# Changing a nanobody against MAU2

The starting design is a nanobody that lies across a helical surface of MAU2 chromatid cohesion factor homolog, touching it with all three CDR loops and part of its framework. Every structure and binding effect described here is predicted by computation, not measured.

Target sequence: MDNAEAQFTTALRLTNHQELWAFIVTNLASVYIREGNRHQELYSLLERINPDHSFPVSSHCLRAAAFYVRGLFSFFQGRYNEAKRFLRETLKMSNAEDLNRLTACSLVLLGHIFYVLGNHRESNNMVVPAMQLASKIPDMSVQLWSSALLRDLNKACGNAMDAHEAAQMHQNFSQQLLQDHIEACSLPEHNLITWTDGPPPVQFQAQNGPNTSLASLL

Starting nanobody: QWQLVESGGGLVQAGGSLRLSCTASGFTSSDYMTAWYRQTAGNEREWVAFILWDGLELYAKSVKGRFTISRDNAKNTVYLQMNSLKPEDTAVYYCATNNFFGLDGDPDHWGQGTPVTVSS

Structure prediction before any mutation:
Amino acid sequence: MDNAEAQFTTALRLTNHQELWAFIVTNLASVYIREGNRHQELYSLLERINPDHSFPVSSHCLRAAAFYVRGLFSFFQGRYNEAKRFLRETLKMSNAEDLNRLTACSLVLLGHIFYVLGNHRESNNMVVPAMQLASKIPDMSVQLWSSALLRDLNKACGNAMDAHEAAQMHQNFSQQLLQDHIEACSLPEHNLITWTDGPPPVQFQAQNGPNTSLASLL
Amino acid sequence: QWQLVESGGGLVQAGGSLRLSCTASGFTSSDYMTAWYRQTAGNEREWVAFILWDGLELYAKSVKGRFTISRDNAKNTVYLQMNSLKPEDTAVYYCATNNFFGLDGDPDHWGQGTPVTVSS
């Protein structure tokens, strides 16, 4: 988490591309929310991405990310109706902008909210499309999250065999994410660059780390 | 026993319209996610549209602005209105829904499919 925070903070200072900003902001907010003791940093970030501000059309991705982050924050604060409202707005914007990863994240989070509220039918109705979208992207972190919810939903409904199958799926996704991380850390790019005439270009980091590492923080 | 029956497919010229229907029996379709998928020859099924709990509609990029999913709860039916059809829309169209467990992200209940052919 500390290394991820440093990478996202640095990327925010170096980029002015709005879609990359939305991705970076979403992941940084998720780090602050999950650590639980970073409320000052989180509130500062939330003020920078206030979704009630008028956004230019080219920044609709940032607006969708702003709604998602507020939905996630409301969920961790136990304000479930507020979280649902923010995530509904996220879904409208993320689908309109073809941000399929954000759509999948919003669906699985809505599924989690309905599960916590005891509405198992609506939870299932959100988790299945989340899994479908995540498998096509692919986004294995959303599939991991979705399989955990399917396990718990089937357990709560007395479907022990289906719960066991979902638990096996969850374990399989967890093992694959770990293997992908190990492979990324073992890439020859860490050993291939020999600098004889000065500092190397930083383009190498953009190809190797950001998409895989940043996506898995959600 | 859960069943989904598609209808409304057929042959249409490019630029034309069709309305597909998916009628559910054995369950209340508004209690579950309902989706439209399509499959072209030799390819995997691809999702086309979802309709969610409060009527929110989600669309694949390839059909956005041309297709509309809707629901009639009194008839236990979900519709796909397909406008401005292109030859690329030629496929077998399936409606699908889920129970509590969909392995590999696929719905666990499918209709028989309704073929749509869009001629040049």
């Amino acid at each position: 988490m500390d290394n991820a925070e440093a990478q996202f903070t640095t990327a925010l200072r170096l980029t002015n591309h709005q879609e990359l900003w939305a991705f970076i902001v979403t992941n940084l907010a998720s780090v602050y929310i999950r650590e639980g003791n970073r409320h000052q940093e989180l509130y500062s970030l939330l003020e920078r991405i206030n979704p009630d501000h008028s956004f230019p059309v080219s920044s609709h991705c940032l607006r969708a990310a702003a709604f998602y982050v507020r939905g996630l924050f409301s969920f961790f604060q136990g304000r479930y109706n507020e979280a649902k409202r923010f995530l509904r707005e996220t879904l409208k914007m993320s689908n309109a902008e073809d941000l399929n990863r954000l759509t999948a994240c919003s669906l699985v989070l809505l599924g989690h909210i309905f599960y916590v509220l005891g509405n198992h039918r609506e939870s299932n109705n959100m988790v299945v499309p989340a899994m479908q979208l995540a498998s096509k992207i692919p986004d294995m972190s959303v599939q991991l999250w979705s399989s955990a919810l399917l396990r718990d939903l089937n357990k709560a409904c007395g479907n022990a065999m289906d719960a066991h199958e979902a638990a096996q799926m969850h374990q399989n996704f967890s093992q694959q994410l770990l293997q992908d991380h190990i492979e990324a850390c073992s890439l020859p790019e860490h050993n291939l660059i020999t600098w004889t005439d000065g500092p190397p270009p930083v383009q190498f980091q953009a190809q190797n780390g950001p998409n895989t590492s940043l996506a898995s923080l959600l | 026993q859960w069943q989904l029956v598609e209808s409304g497919g057929g042959l249409v010229q490019a630029g034309g319209s069709l309305r597909l229907s998916c009628t559910a029996s054995g369950f209340t379709s508004s209690d579950y996610m309902t989706a439209w998928y399509r499959q072209t020859a030799g390819n995997e099924r691809e999702w086309v549209a979802f309709i969610l709990w409060d009527g929110l509609e989600l669309y694949a990029k390839s059909v956005k602005g041309r297709f509309t999913i809707s629901r009639d709860n009194a008839k236990n039916t979900v519709y796909l209105q397909m406008n401005s059809l292109k030859p690329e829309d030629t496929a077998v169209y399936y409606c699908a829904t889920n129970n509590f467990f969909g392995l590999d992200g696929d719905p666990d209940h499918w209709g028989q499919g309704t073929p749509v052919t869009v001629s040049s």

Numbering is sequential along each chain, not an antibody scheme. CDR1 and CDR3 sit near target Arg121 and Asn124, CDR2 reaches from target Met126 to Asn95, and the framework meets target Gln132 and Asp98.

## D54W/Y59Q/N98F

Binder Asp54 forms a salt bridge with target Arg88, Tyr59's backbone hydrogen-bonds to target Asn95, and Asn98 rests against target Val128. What does D54W/Y59Q/N98F do?

Predicted binding is greatly reduced, and no reliable pose emerges. Losing the charge pair while adding two bulky rings may be responsible.

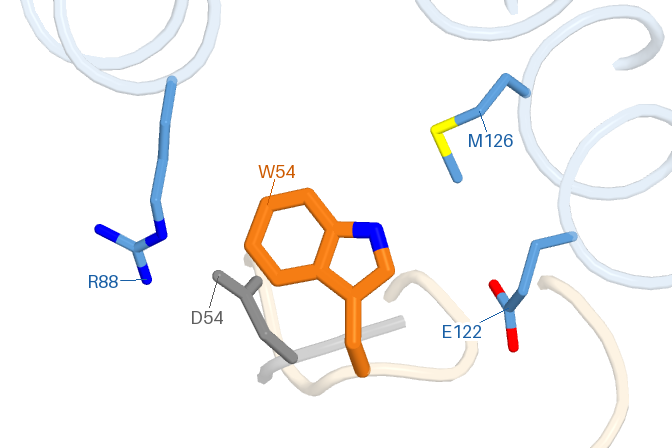
D54W near target Arg88, Glu122 and Met126, with the old side chain gray, the new one orange and target residues blue. Throughout, dashed lines are the polar contacts of just the one model drawn; only those that persist from model to model count as bonds in the text.

## D31E/F101R

Binder Asp31 pairs with target Arg121, while Phe101 only grazes target Asp162 and its surroundings. How does D31E/F101R fare?

Predicted binding is essentially unchanged, so the starting design remains the current lead. Glu31 keeps the salt bridge and Arg101 hardly reaches Asp162, suggesting little net gain.

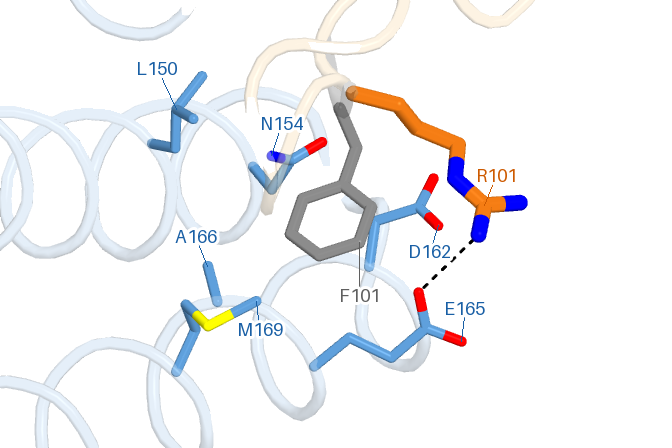
F101R with target Leu150, Asn154 and Asp162.

## L52I/D54T/N98H

Binder Leu52, Asp54 and Asn98 contact target Met126, Arg88 and Val128, respectively. Where does L52I/D54T/N98H rank?

It ranks far worse, with no dependable placement. Threonine cannot replace aspartate's charge, a plausible cost, though the other changes may contribute.

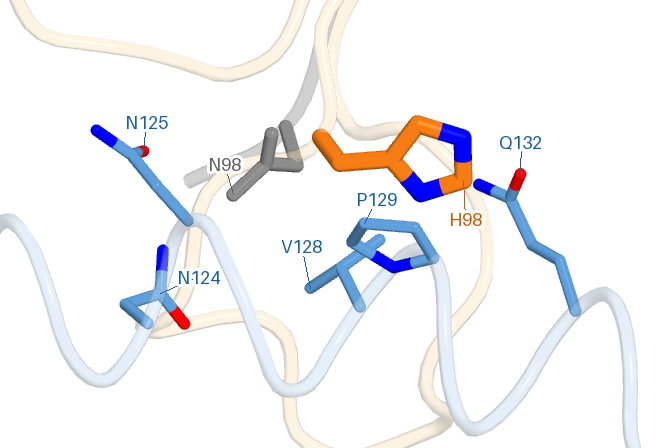
N98H with target Asn125, Val128 and Pro129.

## L56G/Y59H/L103E

Binder Leu56 lies against target Arg88, Leu91 and Lys92, Tyr59 bonds to target Asn95, and Leu103 brushes target Glu165. What follows from L56G/Y59H/L103E?

By the model, this variant is far less likely to bind, and its pose is uncertain. Glycine removes a nonpolar side chain, and Glu103 may repel nearby target acids.

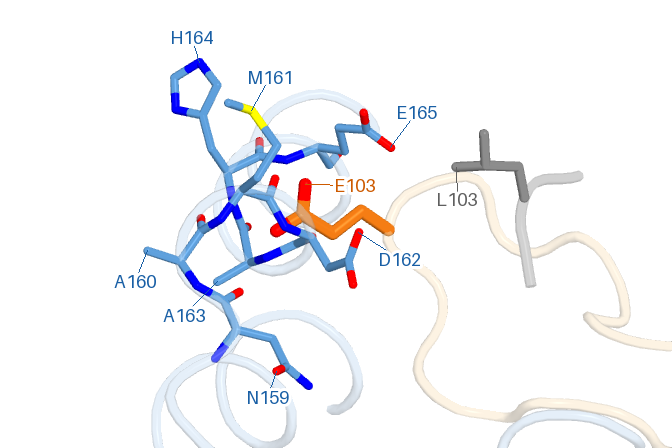
L103E with target Asn159, Asp162 and Glu165.

## L56I/F100Y

Binder Leu56 covers the target's Arg88 helix, and Phe100 nestles among target His120, Arg121, Asn124 and Cys157. What is the effect of L56I/F100Y?

The pair is predicted to be tolerated but is not kept. Ile56 retains only Arg88, and Tyr100 only Arg121, where a new hydrogen bond may offset the lost packing.

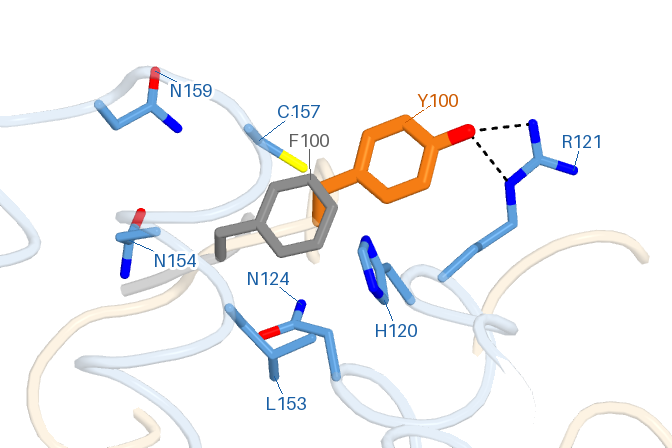
F100Y with target His120, Arg121, Asn124 and Cys157.

## F100H/F101H

In CDR3, Phe100 fills that same site while Phe101 makes only glancing contact. How does F100H/F101H compare with the current lead?

It ranks about the same and is set aside. His100 touches target Arg121 and His101 takes over target Cys157, so the rings may share Phe100's former job.

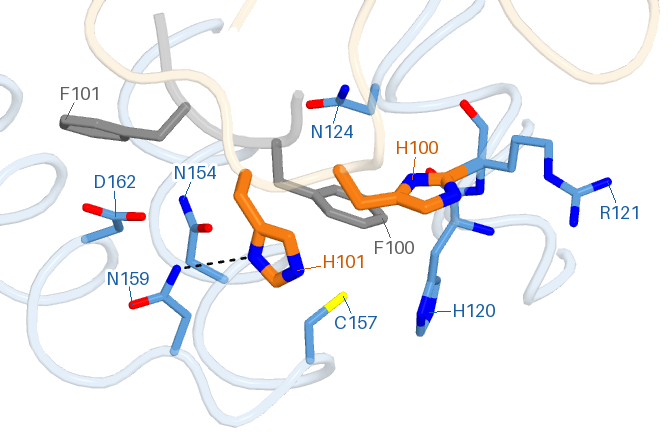
F100H/F101H with target Arg121, Asn124 and Cys157.

## F50L/D54W/F101D

Binder Phe50 sits on target Pro129, Asp54 pairs with target Arg88, and Phe101 skims target Asp162. What happens with F50L/D54W/F101D?

These changes are predicted to destabilize the complex severely, leaving no trustworthy pose. Loss of the Arg88 salt bridge is again a suspect, as is loss of the ring over proline.

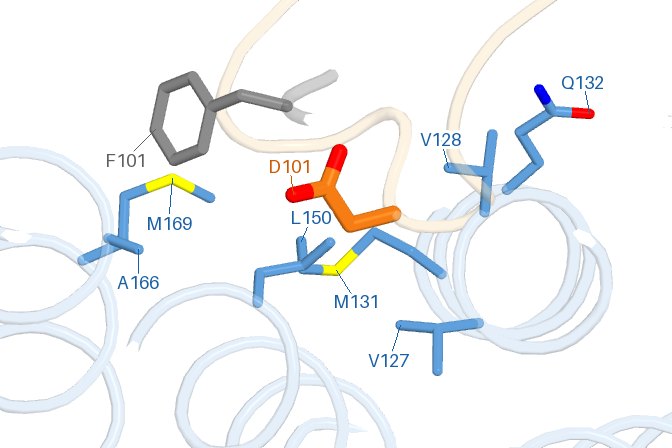
F101D with target Val128, Met131 and Leu150.

## D31E/L56I/F100Y

Binder Asp31 and Phe100 both meet target Arg121, and Leu56 spans target Arg88, Leu91 and Lys92. What comes of combining D31E/L56I/F100Y?

Predicted binding is about unchanged, and the current lead stays. Ile56 touches less, but Glu31 keeps the salt bridge and Tyr100 hydrogen-bonds to Arg121, so these conservative changes probably preserve enough of the chemistry.

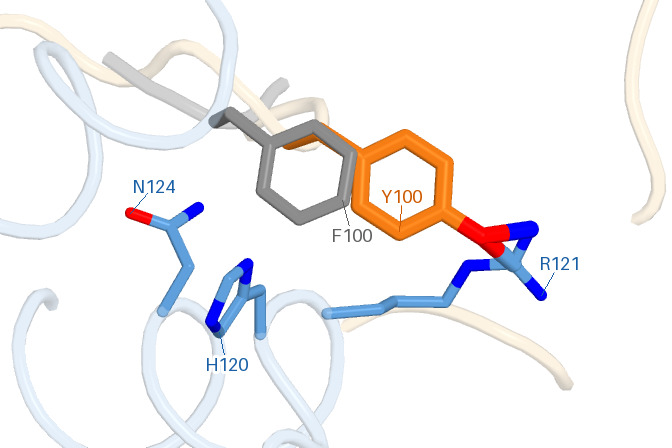
F100Y beside target His120, Arg121 and Asn124.

## F50L/L56A

In CDR2, Phe50 covers target Pro129, and Leu56 the target's Arg88 helix. How does the complex respond to F50L/L56A?

The pair is predicted to be highly damaging, and no clear pose results. Both side chains stay nonpolar but shrink, suggesting that size or shape matters at one or both sites.

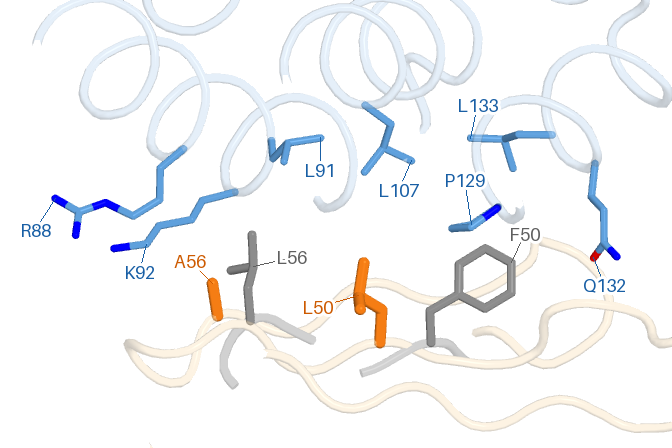
F50L/L56A with target Arg88, Leu91, Lys92 and Pro129.

## M33V/G102K

Met33 in CDR1 contacts target Asn125, Val128 and Pro129, whereas Gly102 in CDR3 has no consistent partner. What does M33V/G102K bring?

Predicted binding is improved, and this variant becomes the current lead. Val33 has no lasting contact, but Lys102 forms a salt bridge with target Asp162, and binder Phe50 gains target Asn125 and Met126. Either the charge pair or the repacking could explain the gain.

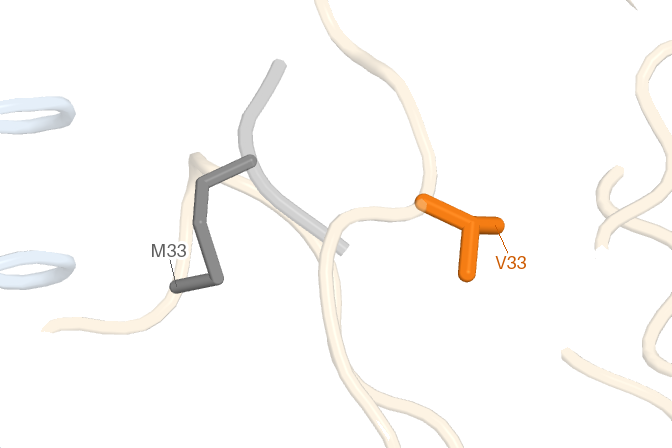
M33V, with no target residue near enough to be drawn.

## Y32R/N98S/K102N

In the current lead, Tyr32 hydrogen-bonds to target Glu122, Asn98 grazes that residue, and Lys102 pairs with target Asp162. Where does Y32R/N98S/K102N land?

It ranks far worse. The nanobody shifts and Ser98 bonds to Glu122, but Arg32 scarcely reaches it and Asn102 has no steady partner. The new bond apparently cannot repay the losses.

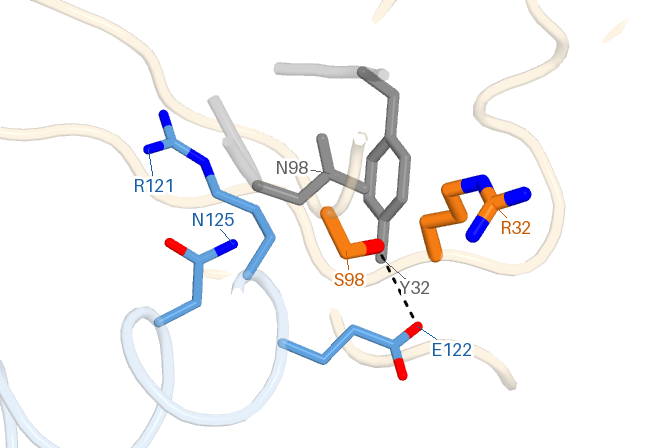
Y32R/N98S with target Arg121, Glu122 and Asn125.

## L56I/F100Y/L103R

Binder Leu56 still covers the target's Arg88 helix, Phe100's backbone bonds to target Asn124, and Leu103 touches target Val128 and Met169. How does L56I/F100Y/L103R perform?

Predicted binding is reduced. Arg103 lies against target Glu165 and Met169, Ile56 loses target Leu91 and Lys92, and Tyr100 only brushes Asn124. Thinner contact may be the cause, but no single change is isolated.

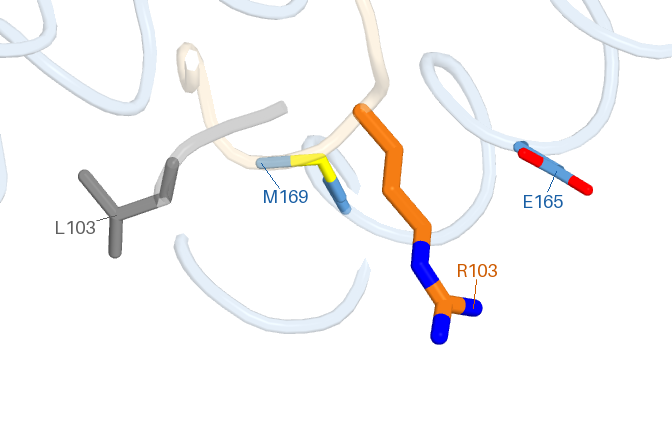
L103R with target Glu165 and Met169.

## L52I/L103R/D106R

Binder Leu52 meets target Met126, Leu103 meets target Val128 and Met169, and Asp106 has no regular partner. What results from L52I/L103R/D106R?

The variant is more likely to bind, by the model, and becomes the current lead. Ile52 keeps Met126, while Arg103 and Arg106 merely graze target Asn159 and Asp162, respectively. These contacts do not explain the gain, though a more positive CDR3 may suit this acidic patch.

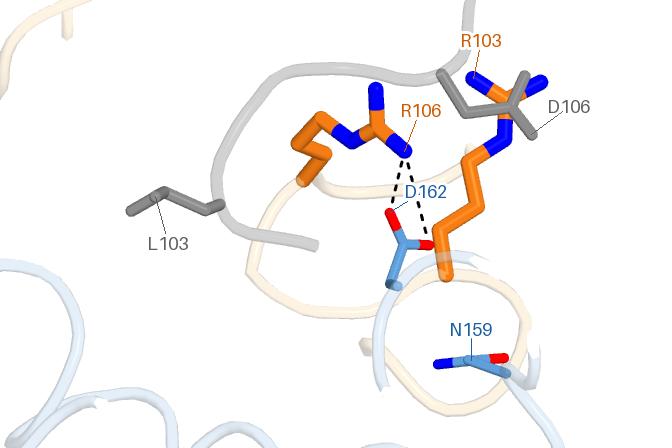
L103R/D106R with target Asn159 and Asp162.

## L56I/F100Y/D104P

Binder Leu56 keeps its helix contacts, Phe100 sits among target His120, Arg121, Asn124, Leu153 and Cys157, and Asp104 skims target Asn159. What does L56I/F100Y/D104P do here?

It is predicted to be damaging. In a shifted pose, Pro104 reaches target Met131, but Ile56 and Tyr100 almost leave the surface. Proline's constrained backbone may redirect CDR3, though the accompanying changes could also be responsible.

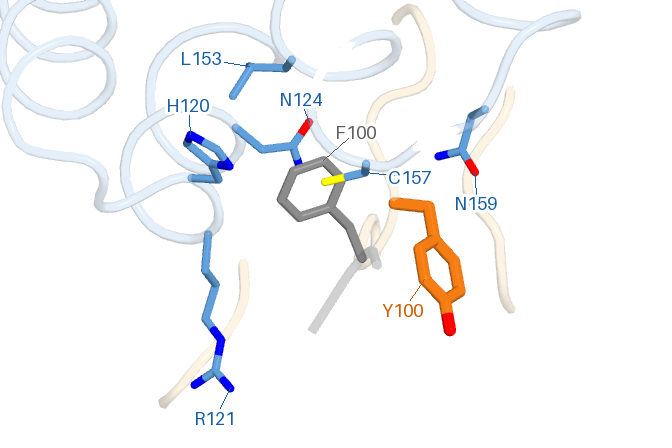
F100Y with target His120, Arg121, Leu153 and Cys157.

## W53M/D104S

Trp53 in CDR2 lies among target Arg88, Leu110, Phe114 and Met126, while Asp104 hardly meets target Asn159. How does W53M/D104S rank?

It ranks worse. The pose moves, and Ser104 bonds to the backbone of target Asp162 and Ala166, but Met53 touches only target Glu122. A slender methionine probably cannot cover the nonpolar patch as tryptophan does.

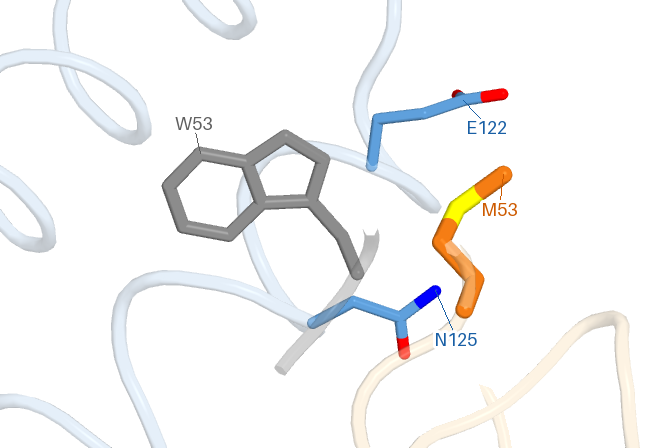
W53M with target Glu122 and Asn125.

## T34S/L56I/Y59N

Binder Thr34 brushes target Asn125, Leu56 contacts target Arg88, Leu91 and Lys92, and Tyr59's backbone bonds to target Asn95. What about T34S/L56I/Y59N?

The changes are predicted to be tolerated, and the current lead stays. The pose shifts and Ser34 has no steady contact, yet Ile56 holds Arg88 and Leu91. Asn59 keeps the backbone bond and adds another to Asn95, perhaps balancing the losses.

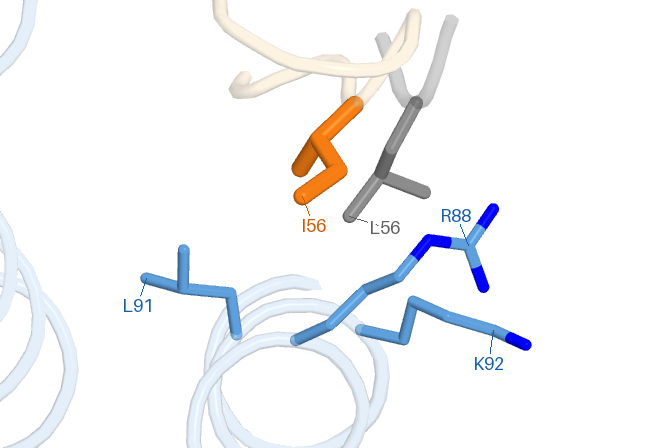
L56I with target Arg88, Leu91 and Lys92.

## N99D/P107I/D108T

In CDR3, Asn99 grazes target Arg121, and neither Pro107 nor Asp108 consistently touches MAU2. What is the effect of N99D/P107I/D108T?

The combination is predicted to be advantageous and is kept. Ile107 settles against target Val128, Asp99 skims target Asn124, and Thr108 stays clear. As the pose shifts, binder Asp31 gains backbone bonds to target Arg121 and Asn125. Both nonpolar packing and reseating may help.

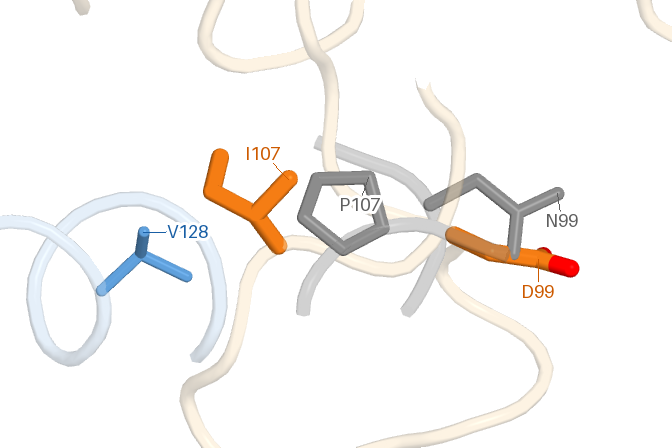
N99D/P107I with target Val128.

## The final design and what MAU2 favors

This last variant is the best overall, carrying M33V/L52I/N99D/G102K/L103R/D106R/P107I/D108T. It ranks far better than the start, with a confidently predicted interface.

Final nanobody: QWQLVESGGGLVQAGGSLRLSCTASGFTSSDYVTAWYRQTAGNEREWVAFIIWDGLELYAKSVKGRFTISRDNAKNTVYLQMNSLKPEDTAVYYCATNDFFKRDGRITHWGQGTPVTVSS

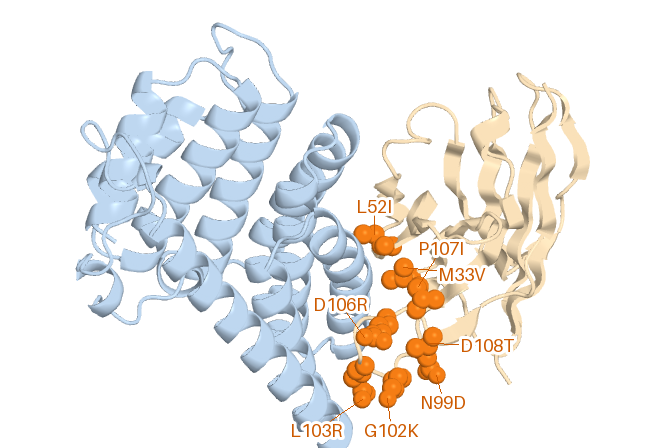
The final complex, with MAU2 pale blue, the nanobody pale orange and side chains that differ from the start as orange spheres.

The predictions favor substantial nonpolar side chains in CDR2: Phe50 on target Pro129, leucine or isoleucine at 52 on target Met126, Trp53 against target Leu110 and Phe114, and Leu56 along target Leu91. They also favor acids at binder positions 31 and 54, facing target Arg121 and Arg88.

The framework contributes Tyr37 at target Gln132 and Lys64 at target Asp98, while binder position 59 bonds through its backbone. In CDR3, the favored combination has Phe100 by target Arg121, Ile107 on target Val128, and basic residues at 102, 103 and 106.

The predictions argue against shrinking binder positions 50, 53 or 56 and against removing the acid at 54. Every variant replacing binder Asn98 ranks far worse, and L56I/F100Y, though tolerated at first, appears in later variants that rank worse. Because all changes come in groups, each single-position preference remains an inference.